Researcher: A histidine sits on a loop of this target, a PTS EIIA type-2 domain-containing protein, in a site lined with leucines and methionines.

The target sequence is: MDYKEMFDPKLIDLEVEAASEEEAFEVVAAKLKEAGMVNDGYFDGITQREQRFPTGLITQHLNIGLPHSDPEFVEKPFVFVCRLKNQVGCRQMGDSQEMQVKDLFFLGISDGKNQVGLLQAFMNLFMDESFVQAYREAEEANAVYQLFVENI

The starting 90-residue minibinder is: MEEEEEEEEEEEFTLFDITLLIFQVLMRMEREAKDEKEKKEFKRLIKEFKEMLENEDAEEAIEDFFKKLKKKGFDNILDYLEKLIEKMEQ

Co-folded model of the target and the binder:
Amino acid sequence: MDYKEMFDPKLIDLEVEAASEEEAFEVVAAKLKEAGMVNDGYFDGITQREQRFPTGLITQHLNIGLPHSDPEFVEKPFVFVCRLKNQVGCRQMGDSQEMQVKDLFFLGISDGKNQVGLLQAFMNLFMDESFVQAYREAEEANAVYQLFVENI
Amino acid sequence: MEEEEEEEEEEEFTLFDITLLIFQVLMRMEREAKDEKEKKEFKRLIKEFKEMLENEDAEEAIEDFFKKLKKKGFDNILDYLEKLIEKMEQ
């Protein structure tokens, strides 16, 4: 269905080097721009949005971030899977408490009303211990891609 | 007054964000539950919210879930969620 089409091996980078959340955003935004997924305003848009509305989540199995911009910056719907080489600081959604994260899933949402189904699907995956273990063990973009499209 | 149609849109805390926040708060409550009875209650609430999202549009599901929280006596959680949403929408 529509969510599987949001994934692409070219939109998966499992070896991102960044010293901070903002640096990770800069690296990923450049890749998304080169792939034609976002416009020139995306980096500023996602950075400002994350500062105002942090997306850090602490789950039973994995700390993650779900940075997403306003729709005006998104040219095509996408999920960019970013695994950092080292943990960076971010803030937990809601109360902005500091947390550490290594896995960021950048969500390209073109219509917020129609994307809640994607969120529900994502939450189902990250609440599933078997899925998270397989995700952590996958070291190749194609393996991560297959894992998402087979289970989303 | 005549320029209101040209004002730039500001960042908004959307239904997507509210849905995500509800999951975050419920998962935190489950993780911090004082005993297994309370942990099971939060697991059930998470399951119920997911089912509402599957069967209704997001706005209706959120409204119905908040009514369920109040009916089941989770007023403290409901109040906390409403305060967080209000803060984000300022």
């Amino acid at each position: 269905m529509d969510y599987k089409e949001m994934f692409d091996p070219k939109l998966i980078d499992l070896e991102v080097e960044a010293a901070s959340e903002e640096e990770a955003f800069e690296v990923v935004a450049a890749k998304l721009k080169e792939a034609g997924m976002v416009n020139d305003g995306y980096f500023d848009g996602i950075t400002q949005r994350e500062q105002r509305f942090p997306t850090g989540l602490i789950t039973q199995h994995l700390n993650i971030g779900l940075p997403h911009s306003d729709p005006e910056f998104v040219e095509k719907p996408f999920v960019f899977v970013c695994r950092l080489k080292n943990q960076v600081g971010c803030r937990q959604m809601g109360d902005s408490q500091e947390m550490q994260v290594k896995d960021l899933f950048f969500l390209g949402i073109s219509d917020g009303k129609n994307q809640v189904g994607l969120l529900q699907a994502f939450m189902n995956l990250f609440m599933d211990e078997s899925f998270v273990q397989a995700y952590r063990e996958a070291e190749e973009a194609n393996a991560v891609y297959q894992l998402f499209v087979e289970n989303i | 007054m005549e320029e209101e149609e040209e004002e730039e849109e500001e960042e908004e805390f959307t239904l997507f964000d509210i849905t995500l926040l509800i999951f975050q708060v419920l998962m935190r409550m489950e993780r911090e539950a004082k005993d297994e009875k309370e942990k099971k209650e939060f697991k059930r609430l998470i399951k119920e919210f997911k089912e509402m999202l599957e069967n209704e549009d997001a706005e209706e599901a959120i409204e119905d879930f908040f009514k369920k929280l109040k009916k089941k006596g989770f007023d403290n959680i409901l109040d906390y969620l409403e305060k967080l949403i209000e803060k984000m929408e300022q």

How do they meet?

Modeller: The binder's second helix runs across the site, where its Asp17 hydrogen-bonds to that histidine, target His68. All structures and outcomes here are computed predictions about the interface, not measurements. Each mutant is made from, and compared with, the best design so far, called the template.

Researcher: What happens with isoleucine in place of Leu20, in that second helix?

Modeller: The swap is expected to reduce affinity sharply. Leu20 nestles against target Leu57, Leu66, Met93 and Leu119, and isoleucine keeps all but Leu66. Both side chains are hydrophobic and equal in size, so shape probably matters: isoleucine branches closer to the backbone and may fill this hollow less well.

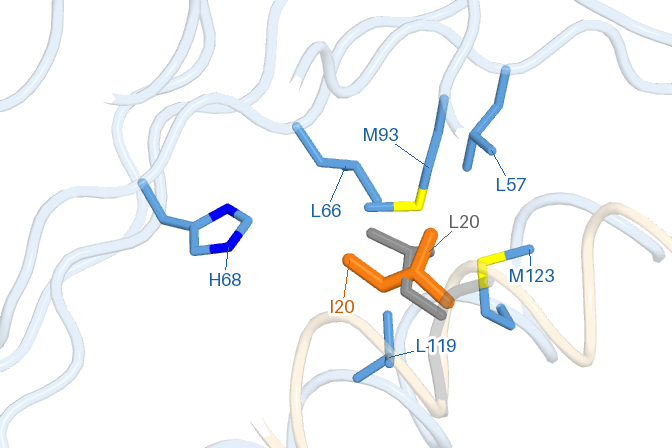
Isoleucine (orange) in place of binder Leu20 (gray), with target residues including Leu57, Leu66, Met93 and Leu119 in blue. These views use one predicted model apiece and draw its polar contacts as dashes; the text follows the consensus of the predictions, so the two can differ.

Researcher: And isoleucine in place of Phe23, a turn further along?

Modeller: A large drop in affinity is expected. The ring rests on target Met123, whereas isoleucine finds no lasting partner. Binder Phe13 also slips off target Met93, and binder Gln24 stops packing against target Gln92, suggesting that the ring helps seat its neighbours.

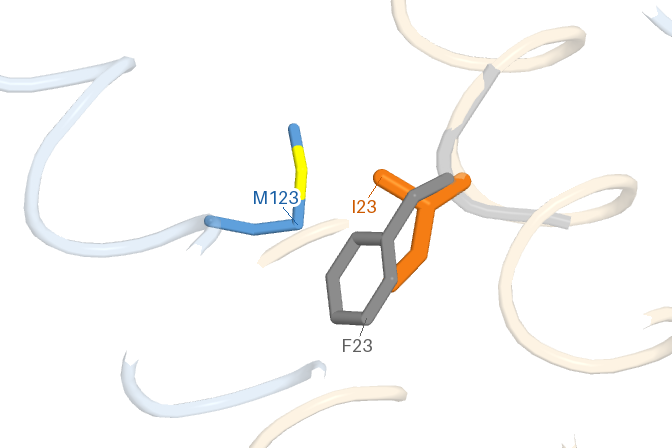
Isoleucine in place of binder Phe23, beside target Met123.

Researcher: What about glycine in place of Asp17, together with arginine in place of Lys50 in the third helix?

Modeller: Together they are expected to reduce affinity greatly. Glycine gives up aspartate's salt bridge to target Arg49 and its hydrogen bond to His68. Arginine keeps lysine's contacts with target Asn124 and Met127, but the backbone hydrogen bond to Gln120 goes. Losing the aspartate seems the likelier cause, though the pairing prevents a firm assignment.

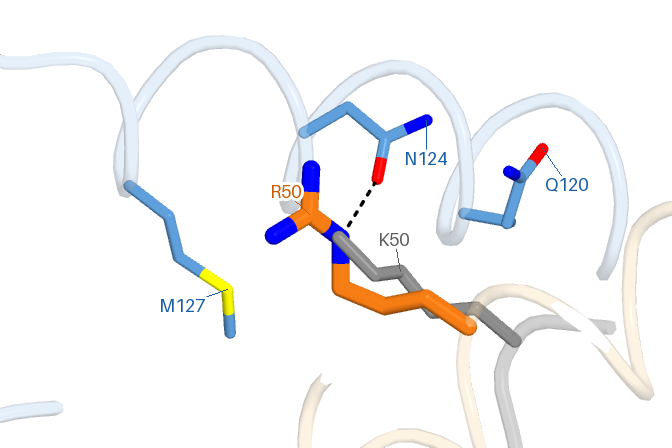
Arginine in place of binder Lys50, with target Gln120, Asn124 and Met127.

Researcher: Suppose histidine goes in place of Lys50, alone.

Modeller: Affinity is expected to stay about the same, so the template keeps lysine. Histidine preserves the hydrogen bonds to target Gln120 and Asn124 and the contact with Met127, while also leaning on Met123. Either polar side chain seems to suit this face of the target's helix.

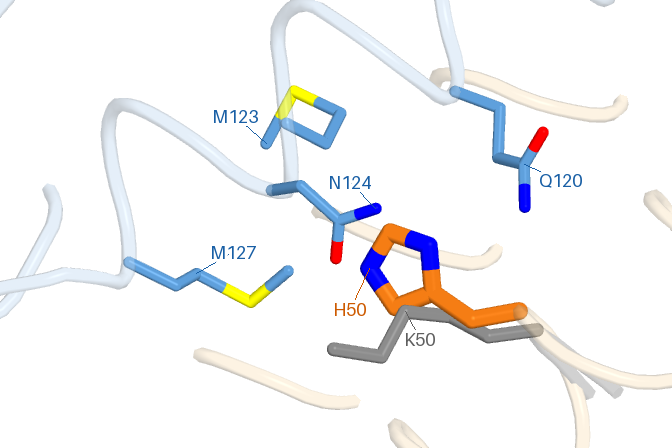
Histidine in place of binder Lys50, with target Gln120, Met123, Asn124 and Met127.

Researcher: Back in the second helix, how do phenylalanine in place of Met27 and lysine in place of Arg28 fare?

Modeller: This mutant is expected to enhance affinity, and both swaps enter the template. Methionine touches target Thr59, Met123 and Met127; the ring keeps these and extends to Leu57 and Gln60. Lysine only grazes target Asp95, where arginine makes a salt bridge. The broad ring plausibly fills the space between the target's strand and helix better, although the swaps are not separated here.

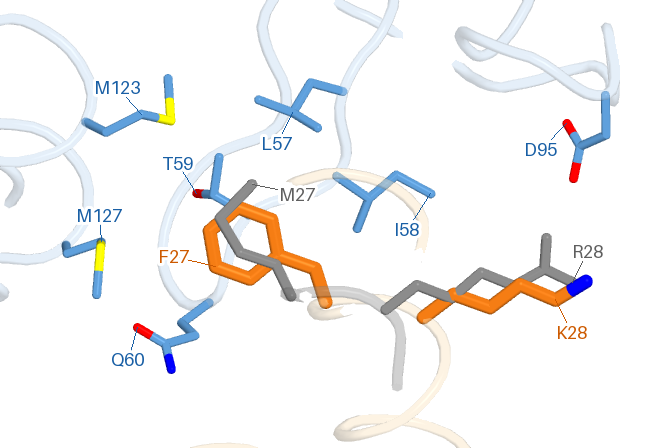
Phenylalanine in place of binder Met27 and lysine in place of Arg28, with target Leu57, Gln60, Asp95, Met123 and Met127.

Researcher: What does alanine in place of Leu84 do, in the fifth helix?

Modeller: It is expected to reduce affinity. Leucine only brushes target Gly94 in this template, and alanine makes no stable contact, so the interface explains little. Leucine may instead support the binder's own fold.

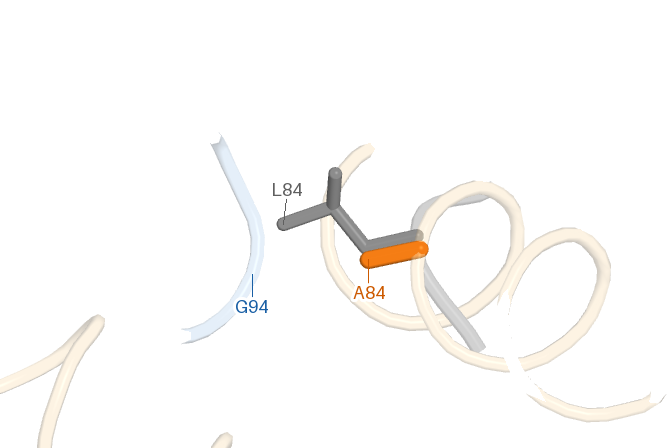
Alanine in place of binder Leu84, near target Gly94.

Researcher: Take tyrosine in place of Thr14, in the loop before the second helix, with valine in place of Phe16, inside that helix.

Modeller: The pair is expected to reduce affinity steeply. Threonine hardly meets the target, and tyrosine gains no hold. Phe16, however, lies against target His68, Leu107, Gln115, Val116 and Leu119, and valine falls short of His68 and Leu107. That vacated space is the likelier cause, though tyrosine may contribute.

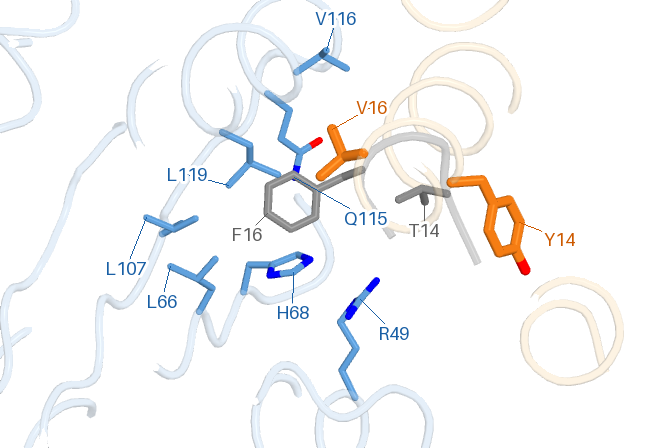
Valine in place of binder Phe16 and tyrosine in place of Thr14, with target Arg49, His68, Leu107 and Gln115.

Researcher: How about isoleucine in place of Phe27, plus glycine in place of Leu53 in the third helix?

Modeller: Expected affinity falls. Isoleucine retains target Thr59 and Met127 but loses Leu57, Gln60 and Met123. Glycine nearly abandons leucine's contact with target Gln120, and binder Glu54 loses its hydrogen bond to the same residue. Either swap could be responsible, and glycine also tends to loosen helices.

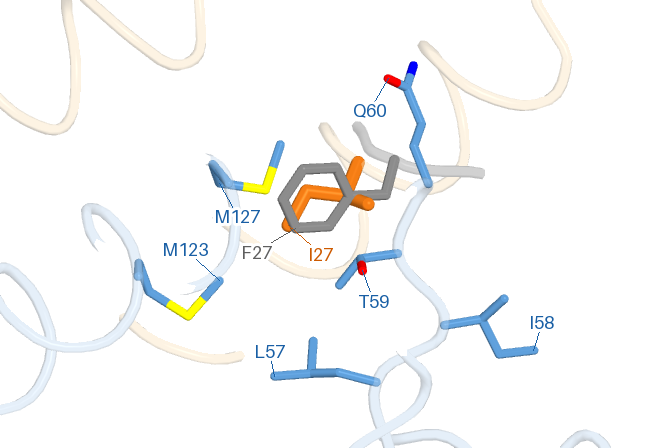
Isoleucine in place of binder Phe27, with target Leu57, Thr59, Gln60, Met123 and Met127.

Researcher: And lysine in place of Leu53, by itself?

Modeller: That is expected to reduce affinity too. Lysine still lies against target Gln120 and adds Val116, but binder Glu54 lets go of Gln120. Both mutants lacking Leu53 lose that hydrogen bond, so leucine may help hold the polar pair in position.

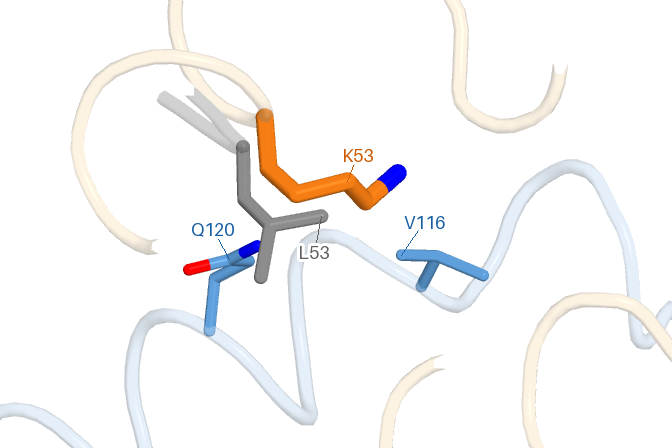
Lysine in place of binder Leu53, with target Val116 and Gln120.

Researcher: What follows from isoleucine in place of Glu12, in the loop, and methionine in place of Phe27?

Modeller: Reduced affinity is the expectation. Position 12 bonds to target Arg49 through its backbone, which isoleucine preserves. Methionine loses the ring's reach to target Leu57 and Gln60. Since binder Lys28 stays, this supports the ring as the source of the earlier gain, though the loop swap clouds the comparison.

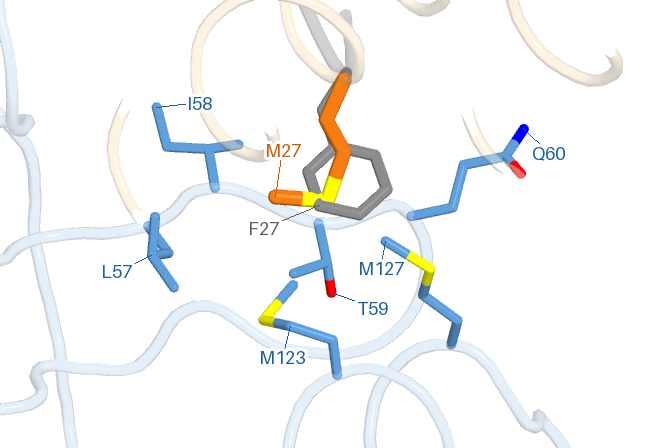
Methionine in place of binder Phe27, with target Leu57, Thr59, Gln60, Met123 and Met127.

Researcher: In the same loop, what about asparagine in place of Glu10?

Modeller: It is expected to leave affinity essentially unchanged, and the template stays as it is. Glutamate merely skims target Arg52 and asparagine has no steady partner, so this charge appears to matter little.

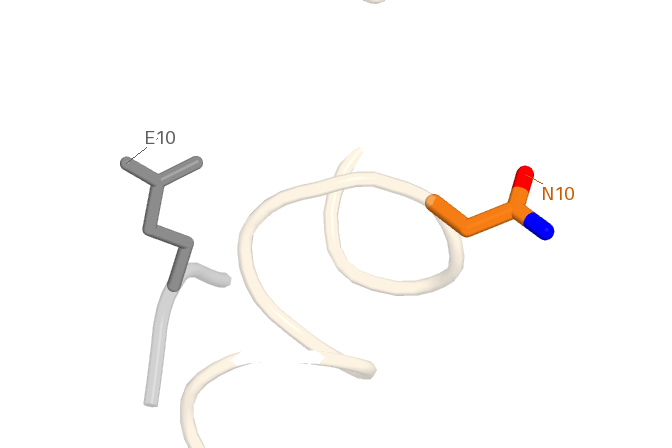
Asparagine in place of binder Glu10, with the old binder laid onto the new pose and no target residue near enough to draw.

Researcher: What happens with serine in place of Gln24, in the second helix?

Modeller: Serine is expected to enhance affinity, and it joins the template. Glutamine presses against target Leu57, Gln92 and Met93 and hydrogen-bonds to the Met93 backbone. Serine keeps only the Met93 contact and that bond. Lost contacts do not explain a gain, but a short side chain may make the same bond with less crowding and less flexibility to surrender.

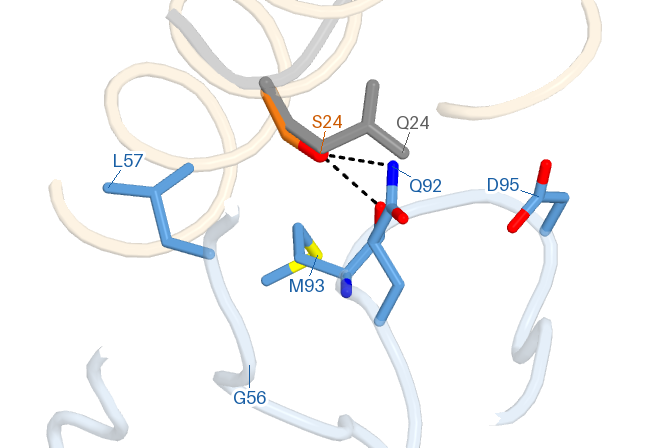
Serine in place of binder Gln24, with target Leu57, Gln92 and Met93.

Researcher: Consider glutamate in place of Asp17, with arginine in place of Lys87 in the fifth helix.

Modeller: These swaps are expected to reduce affinity. Glutamate keeps the links to target Arg49 and His68 and adds contact with Phe53 and Met93. Arginine just grazes target Gly94 and Asp95, where lysine has no firm contact. However, binder Glu11, Glu12 and Phe13 lose interactions with target Arg52, Arg49 and Met93, respectively. The longer acid may displace that loop, though arginine cannot be excluded.

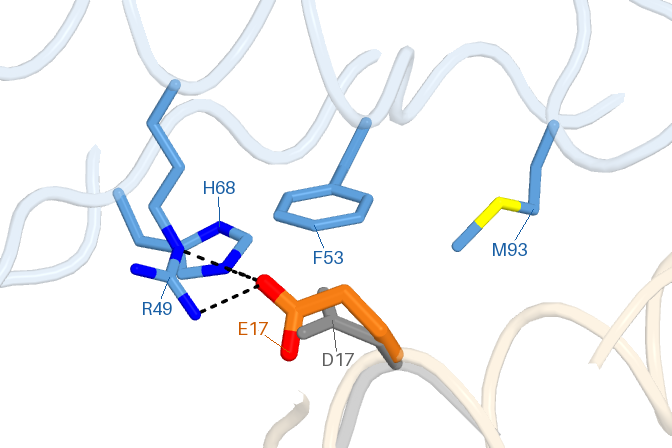
Glutamate in place of binder Asp17, with target Arg49, Phe53, His68 and Met93.

Researcher: And tyrosine in place of Glu30, further along the second helix?

Modeller: Affinity is expected to decline. Glutamate hydrogen-bonds to target Gln60, while tyrosine only rests against it, and binder Phe27 loses touch with Gln60 as well. Bulk seems a poor substitute for that polar bond.

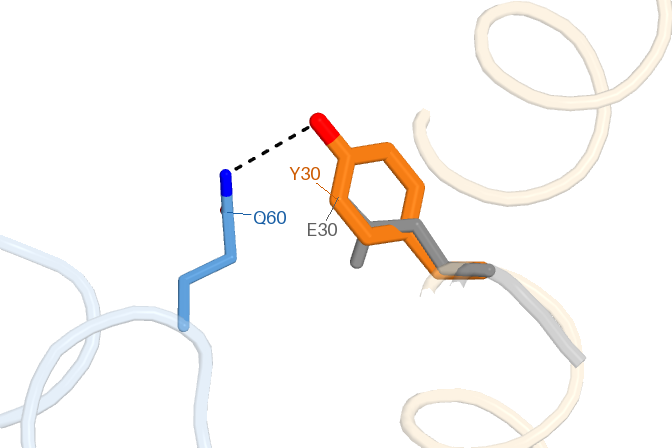
Tyrosine in place of binder Glu30, beside target Gln60.

Researcher: How does leucine in place of Phe16 fare?

Modeller: It is expected to reduce affinity. Leucine keeps target His68, Gln115 and Leu119 but misses Leu107 and Val116. This swap isolates position 16, and since valine also misses Leu107, the site seems to favor the ring's reach over hydrophobicity alone.

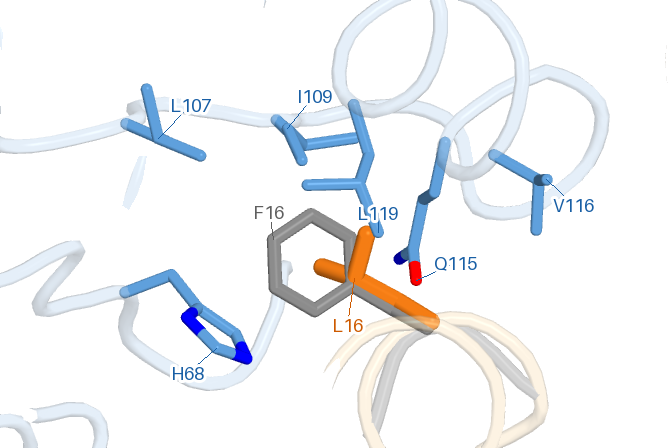
Leucine in place of binder Phe16, with target His68, Leu107, Gln115, Val116 and Leu119.

Researcher: What about tyrosine in place of Glu10 and asparagine in place of Phe13, both in the loop?

Modeller: The combination is expected to reduce affinity. Position 10 has no settled contact before or after. Asparagine leaves the ring's hydrophobic partners, target Phe53 and Met93, for Pro71. The loop also loses a salt bridge to target Arg52 and a backbone hydrogen bond to Arg49. The missing ring is the more plausible cause, though it is not isolated.

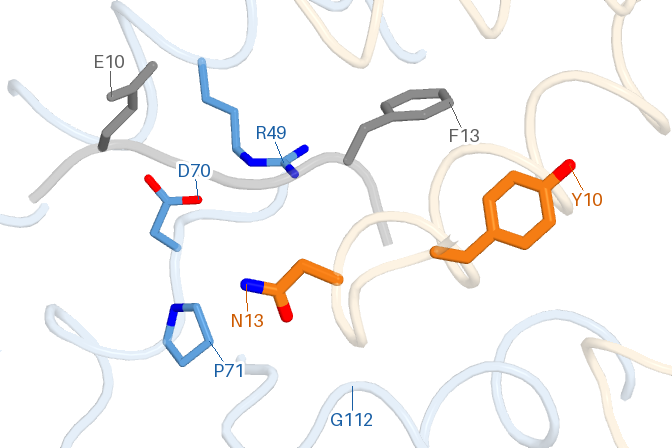
Asparagine in place of binder Phe13 and tyrosine in place of Glu10, with the old binder laid onto the new pose, near target Arg49, Asp70, Pro71 and Gly112.

Researcher: Which design comes out best overall?

Modeller: The template carrying Ser24, Phe27 and Lys28, which is expected to bind more tightly than the starting design and has a confidently predicted interface.

Its sequence is: MEEEEEEEEEEEFTLFDITLLIFSVLFKMEREAKDEKEKKEFKRLIKEFKEMLENEDAEEAIEDFFKKLKKKGFDNILDYLEKLIEKMEQ

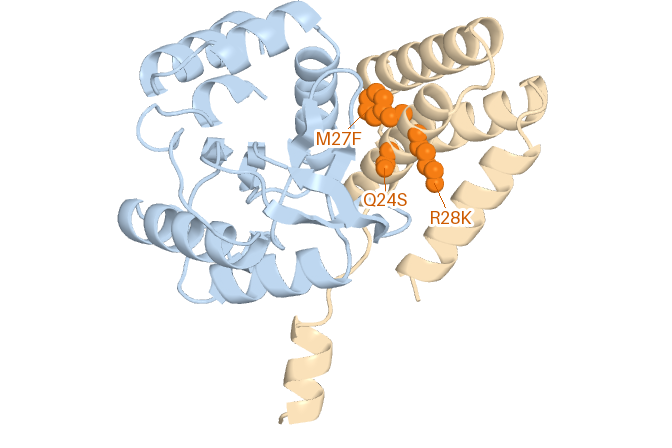
The whole final complex, with the target pale blue, the binder pale orange and side chains that differ from the start as orange spheres.

Researcher: So what does this target want from a binder?

Modeller: The predictions favor a helix with a closely fitted hydrophobic face: Phe16 reaching target Leu107, Leu20 against target Leu57 and Met93, Phe23 on target Met123, and Phe27 spanning target Leu57 to Met127. Binder Phe13 appears to extend that face onto target Phe53.

Around it, they favor well-placed polar groups: a short acid at 17 for target Arg49 and His68, a small serine at 24 for the backbone of target Met93, and glutamate at 30 for target Gln60. Binder Leu53 and Leu84 are worth keeping, while position 10 tolerates asparagine and position 50 histidine.

They disfavor trading the interface rings for smaller side chains, putting isoleucine or valine at the central hydrophobic positions, and probably placing glycine in the contacting helices. Even a swap as conservative as isoleucine for leucine can carry a large predicted cost.